Side-chain recognition between a nanobody and a CoA-transferase

A valine on one strand of the target, a CoA-transferase from Gammaproteobacteria, lay at the heart of the binding site, where side chains from the nanobody's CDR1 and CDR3 loops converged. The structures and binding effects described here were predicted by computation, and none is an experimental finding.

Target sequence: MIRGGHVDLTVLGAFEVDVNGNIASWMIPGKMVKGMGGAMDLVAGAENIIVVMTHASKSGESKLLPNCTLPLTGVGCIKRVLTDLALLDIADGTFILRERAPGVSIEEIVTRTAGKLFVPG

Starting nanobody: QVQLVETGGGLVQPGGSLRLSCTASGFTFSNGMMHWVRQAPGKGLEWLSGIVDSTGNIFYADSVKGRFTISRDNAKNTLYLQMNSLQPDDTAVYFCAKNVWISDYTGEPEWGQGTQVTVSS

Structure prediction before any mutation:
């Protein structure tokens, strides 16, 4: 059943994501953030979650971090992040570069990713 | 307030093509990403593709790469999905979604109501 056209659990916004799949968001996503337990309860039905965010803040600081600096709204639940520069997976304590936007160098992505980044060969 | 309306769904034979449209209204400035997401019968939501509003950077999920093409007409605030070589397992409700970036935060996505695509003999 389509949930009235709302698909909040698949595409999420965030302030920060870290190498351990933690997410910090000001807005509680309707189904992920009814408390830490509530967000974790939804993980099994939301295996296709993708976080959408800018790669860096307005001041130029990475939002893809070794550890989130803001209060967590989800713990260990994020496996894929899409930014304006790149598509990344998260596994084994690292971001994994899957695709980069045309014209964006690997050097730029490395520079703008504060968390550990693996660039597959 | 942002409203998204998908059109172009329908019944098509295997191997056929469809073009979906998503028209956005109710906002004065485009700054974020637009996406296509689908939900097949009995399955979870699947992110398919996204386009960055300001740069036009485009990303695809592996499942549709090479067969589907996302595009956008910024003057008309309309997002398109050209779907080629359709197969029965592409049968799904297709949603468009739009995130807005406000400073360092990615807002929760606005979603359309979806359009049904059925691939069947």
């Amino acid at each position: 059943m389509i949930r009235g056209g709302h698909v909040d659990l698949t595409v999420l916004g965030a302030f920060e994501v870290d190498v351990n799949g933690n997410i910090a968001s000001w807005m509680i996503p309707g189904k992920m953030v009814k408390g830490m337990g509530g967000a974790m309860d939804l993980v099994a039905g939301a295996e296709n979650i993708i976080v959408v965010m800018t790669h860096a803040s307005k001041s130029g600081e990475s939002k893809l971090l070794p550890n989130c600096t803001l209060p967590l709204t989800g713990v260990g639940c994020i496996k894929r992040v899409l930014t304006d520069l790149a598509l990344l997976d998260i596994a084994d304590g690292t971001f994994i570069l899957r695709e980069r936007a045309p014209g964006v160098s690997i050097e730029e992505i490395v520079t703008r990713t504060a968390g550990k980044l693996f660039v597959p060969g | 307030q942002v409203q998204l309306v998908e059109t172009g769904g329908g019944l098509v034979q295997p191997g056929g093509s469809l073009r979906l449209s998503c028209t956005a209204s109710g906002f004065t400035f485009s700054n974020g990403m637009m996406h296509w997401v689908r939900q097949a019968p009995g399955k979870g939501l699947e992110w398919l593709s996204g386009i960055v509003d300001s740069t036009g950077n485009i990303f695809y999920a592996d499942s549709v790469k090479g067969r589907f093409t996302i595009s956008r007409d910024n003057a008309k605030n309309t997002l398109y999905l050209q779907m080629n070589s359709l197969q029965p397992d592409d049968t799904a409700v297709y949603f468009c979604a739009k995130n807005v970036w406000i400073s360092d935060y990615t807002g929760e996505p606005e979603w359309g109501q979806g359009t049904q695509v059925t691939v069947s003999s």

Residues are numbered sequentially along each chain, without an antibody numbering scheme. The central valine was target V52, distinct from the binder's own V52 in CDR2. Each variant made one swap in the best design so far and was compared with it.

Variant 1. Introduced into the starting design, S103->D in CDR3 produced a gain in predicted binding. The serine had only grazed target K58, whereas the aspartate formed a salt bridge with this loop lysine. Elsewhere, binder D62 no longer sat close to the like charge of target E99. Either electrostatic change may have helped in this background, and the swap was carried forward.

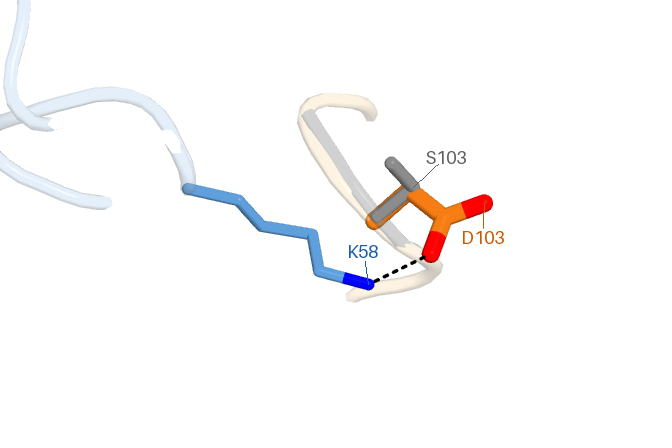
S103->D beside target K58, with the old side chain in gray, the new one in orange and the target in blue. Only one of the repeated predictions is pictured each time, with dashes for its possible hydrogen bonds; a bond that most other predictions lack is treated as absent in the text.

Variant 2. Modeling suggested that, upon N57->A in CDR2, the binder gained affinity for the target. The alanine gave up the asparagine's hydrogen bond to the backbone of target D84 but still rested against target A101, while binder F59 picked up contacts with target L87 and R100. A smaller side chain may have let the nearby aromatic ring settle more fully, outweighing the lost bond. A57 was kept alongside D103.

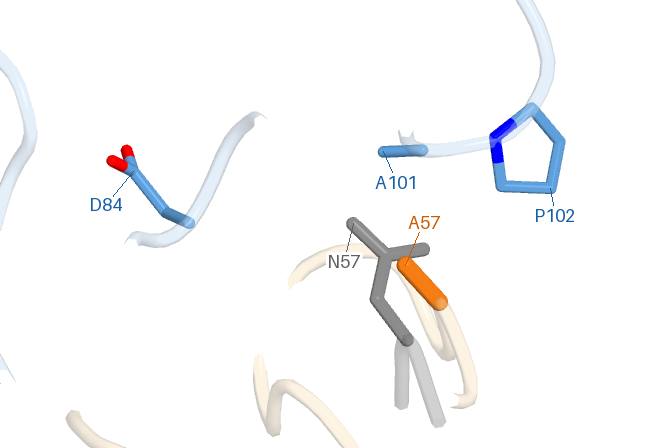
N57->A with target D84, A101 and P102.

Variant 3. Here D104->Q in CDR3 sharply lowered predicted binding. The glutamine preserved the contact with target S57 and the main-chain hydrogen bond to target K63, but lost the aspartate's hydrogen bond to the backbone of target K58. Binder M33 and Y105 also parted from target V52 and S25, respectively. A short carboxylate probably fitted this loop better than a longer, neutral amide, and D104 stayed.

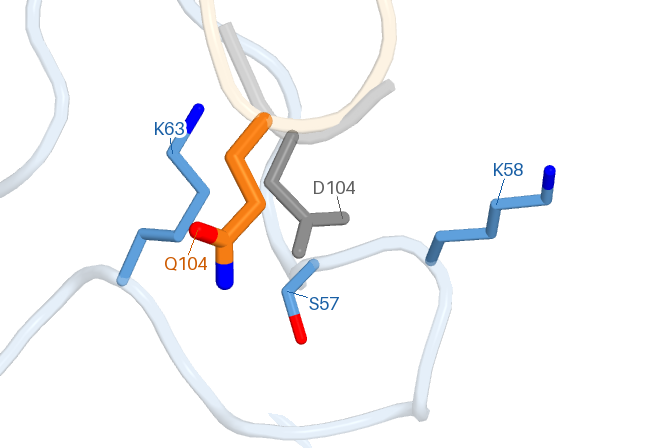
D104->Q with target S57, K58 and K63.

Variant 4. Set against the best design so far, P109->F in CDR3 gave stronger computed binding. The proline had touched only target V11, while the phenylalanine spanned target V11 and V52. Binder M33, N99 and T106 all lost their packing against that central valine. One broad hydrophobic ring apparently served this patch better than the smaller contacts it replaced. F109 joined A57 and D103 in the best design so far.

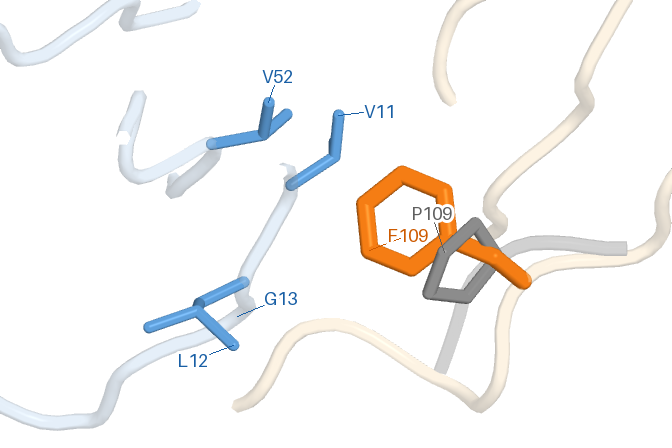
P109->F with target V11, L12, G13 and V52.

Variant 5. When D103->S was introduced, returning this CDR3 position to serine, the modeled complex was about as tight as before. The salt bridge with target K58 dwindled to a glancing contact, and binder T106 regained its packing against target V52. That contact may have compensated, or the charge pair may have mattered less once F109 was present. With no advantage to the swap, D103 was retained.

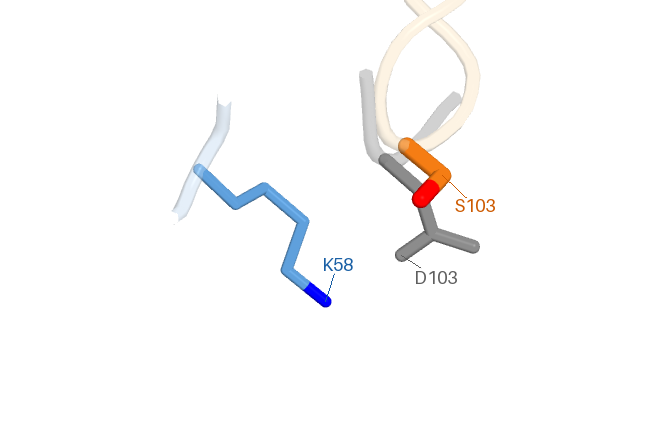
D103->S beside target K58.

Variant 6. Introduced into the best design so far, A57->M in CDR2 produced a large loss in predicted binding. The alanine had sat against target A101, but the methionine variant could not be placed reliably, so its contacts were unknown. Since alanine had also outperformed asparagine, limited room at this position was a reasonable inference. A57 remained.

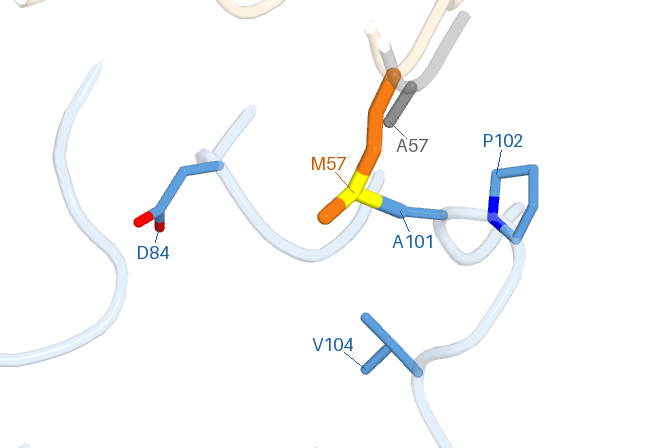
A57->M with target D84, A101, P102 and V104.

Variant 7. Modeling suggested that, upon F59->V in CDR2, the binder lost much of its affinity. The phenylalanine had lain across target L82, A86 and L87 and the stretch from E99 to A101. No dependable arrangement emerged for the variant. Valine is also hydrophobic, but its short, branched side chain probably could not cover so wide a surface. The swap was dropped.

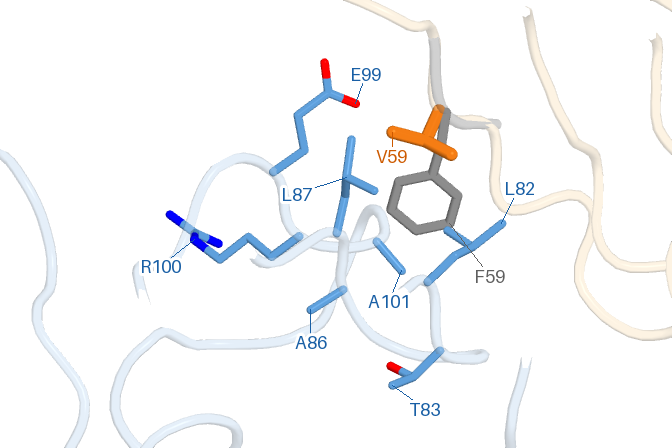
F59->V, laid onto the earlier design's pose, with target L82, A86, L87, E99, R100 and A101.

Variant 8. Here W101->H in CDR3 greatly lowered computed binding. The tryptophan had covered target V52, M53 and T54, where a strand runs into a loop. With histidine, the binder's position on the target was uncertain. The smaller, more polar imidazole presumably could not replace the broad nonpolar face of the indole, and W101 was kept.

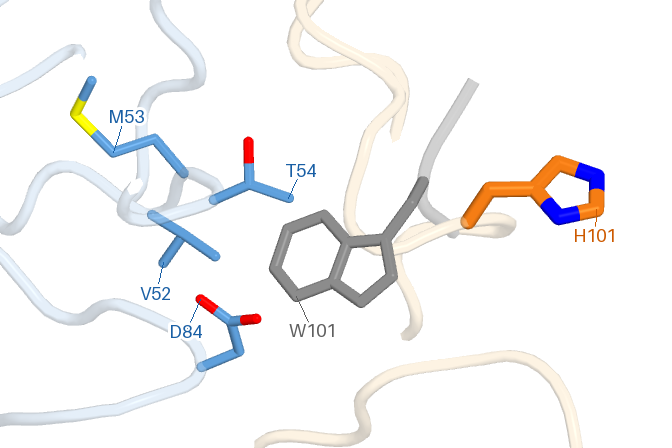
W101->H with target V52, M53, T54 and D84.

Variant 9. Compared with the best design so far, the variant carrying D104->E in CDR3 was predicted to bind far more weakly. The aspartate had nestled against target S57 and K58, with hydrogen bonds to the K58 backbone and, through its own main chain, to target K63. The glutamate variant yielded no trustworthy structure of the complex. Because glutamate keeps the charge and adds a methylene, the result suggested that charge alone was insufficient and that reach mattered. D104 stayed.

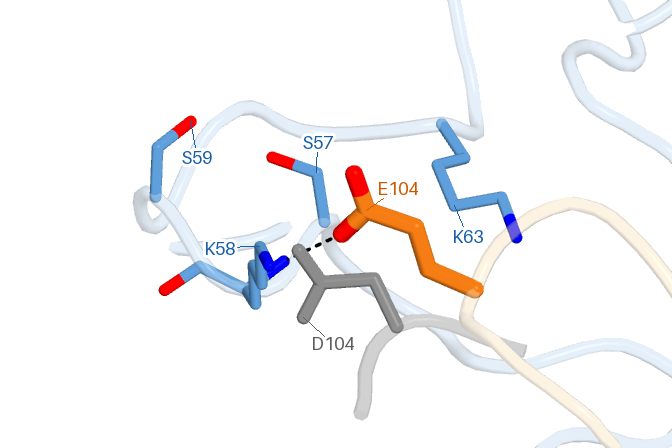
D104->E with target S57, K58, S59 and K63.

Variant 10. When T106->I was introduced in CDR3, the modeled complex was much weaker. The threonine had touched target G13 and hydrogen-bonded to the backbone of target V52. Isoleucine contacted both residues but had no hydroxyl to make the bond, and binder Y105 lost its contact with target W26. Added nonpolar packing seemed a poor exchange for satisfying a polar backbone group, and the swap was set aside.

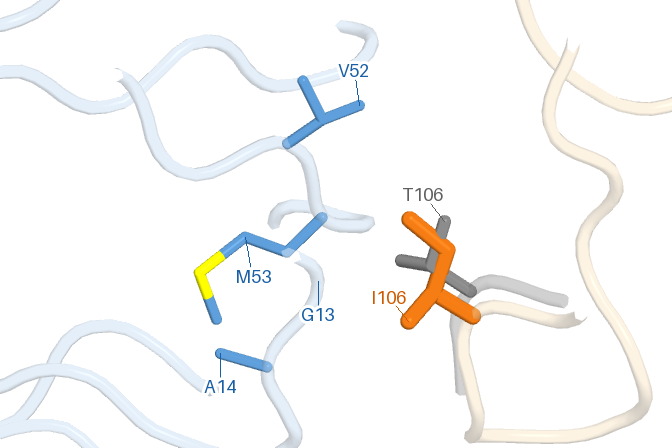
T106->I with target G13, A14, V52 and M53.

Variant 11. Placed in the best design so far, N99->M in CDR3 produced a steep loss in expected binding. The asparagine had by then only brushed target V52, and the methionine variant had no reliable binding geometry, so the contacts did not explain the loss. A longer side chain may have crowded its neighbors or altered the shape of the loop. N99 was retained.

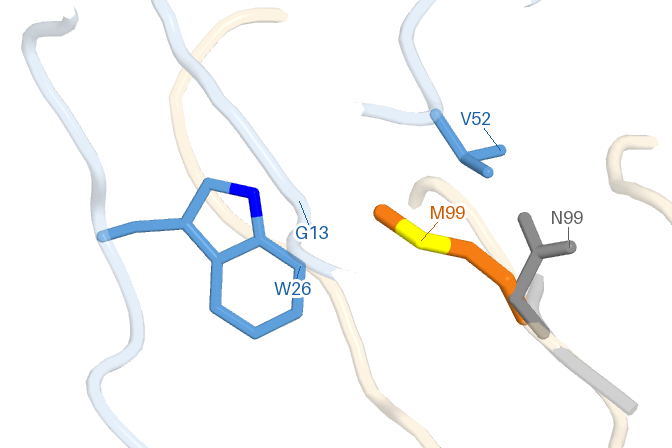
N99->M with target G13, W26 and V52.

Variant 12. Modeling indicated that, upon F109->V in CDR3, the binder lost a great deal of affinity. Like the earlier proline, the valine reached target V11 but not target V52. Binder Y105 also lost touch with target W26, and new contacts from binder M33 to target T83 and binder L45 to target L9 did not make up the difference. Spanning both target valines again appeared to be the ring's advantage, and F109 was kept.

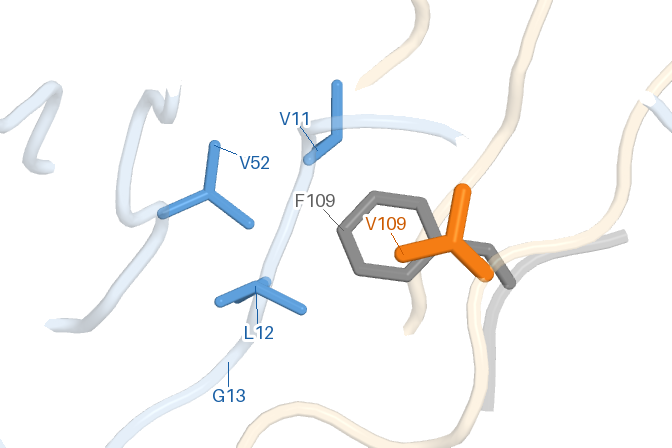
F109->V with target V11, L12, G13 and V52.

Variant 13. Here N99->H in CDR3 lowered predicted binding by a wide margin. The variant could not be positioned with confidence, and the asparagine's marginal contact with target V52 again offered no explanation. Both a polar ring and a flexible nonpolar chain had now fared badly, which hinted that extra bulk was the shared problem. The swap was not adopted.

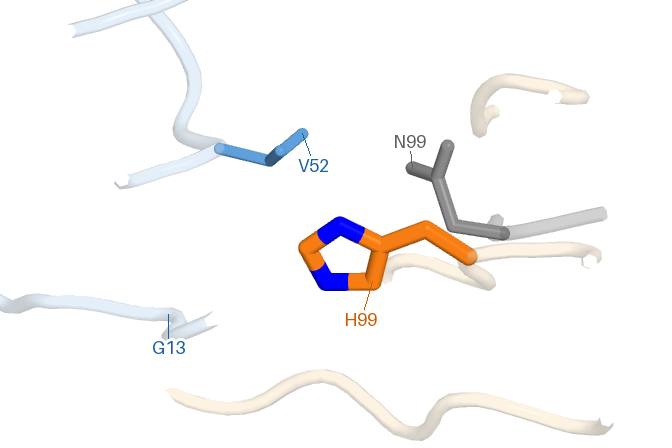
N99->H with target G13 and V52.

Variant 14. Against the best design so far, D104->V in CDR3 gave far weaker computed binding. The valine held on to target S57, kept the main-chain hydrogen bond to target K63 and added a contact with target F15. However, it lost both the packing against target K58 and the bond to that residue's backbone. Together with the glutamine and glutamate results, this pointed to a need for a hydrogen-bond acceptor of aspartate's length. D104 remained.

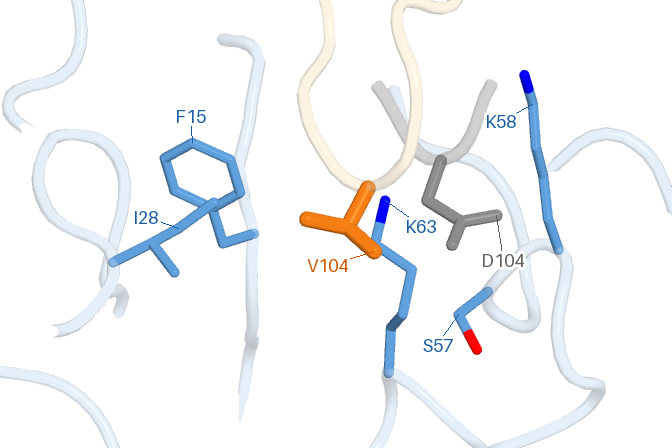
D104->V with target F15, I28, S57, K58 and K63.

Variant 15. When V52->I was introduced in the binder's CDR2, the complex was predicted to be much weaker. Both side chains lay against target D84, so the local contacts did not account for the result. Farther off, binder Y105 lost its contact with target W26, possibly because the added bulk shifted how the nanobody sat. The valine was kept.

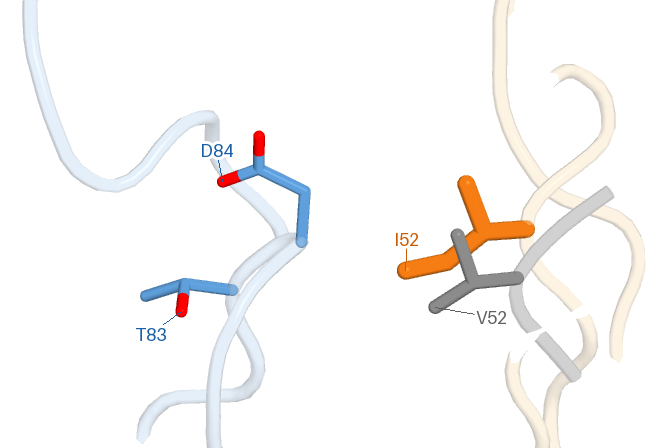
Binder V52->I with target T83 and D84.

The best design overall was variant 4, which combined N57->A, S103->D and P109->F. It ranked far above the starting design in predicted binding, and its interface was modeled with moderate confidence.

Final nanobody: QVQLVETGGGLVQPGGSLRLSCTASGFTFSNGMMHWVRQAPGKGLEWLSGIVDSTGAIFYADSVKGRFTISRDNAKNTLYLQMNSLQPDDTAVYFCAKNVWIDDYTGEFEWGQGTQVTVSS

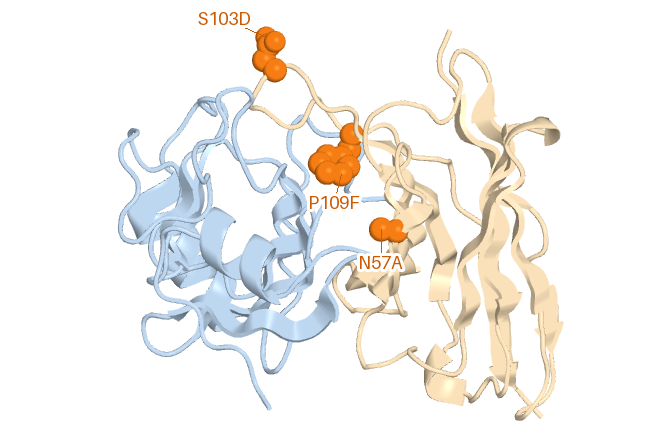
The whole final complex, with the target in pale blue, the binder in pale orange and the side chains that differ from the start as orange spheres.

The predictions favored a binder that laid large aromatic side chains over the target's mostly nonpolar patches: F109 across target V11 and V52, W101 along target V52 to T54, and F59 on the surface around target L82, A86 and A101. Smaller replacements fared much worse at each position. Binder Y105, against target F15 and W26, was never swapped, but its contact with W26 disappeared in several poorly ranked variants.

Among polar groups, the predictions favored short side chains that could hydrogen-bond to the target's backbone, namely aspartate at binder position 104 for target K58 and threonine at binder position 106 for target V52. The salt bridge from binder D103 to target K58 appeared dispensable in the final design. Alanine was the best residue tried at binder position 57. The changes to avoid, by these predictions, were shrinking the aromatic residues, trading backbone hydrogen bonds for hydrophobic contact, lengthening D104, and adding bulk at binder positions 52, 57 and 99, where sparse contacts proved no guarantee that a larger side chain would be tolerated.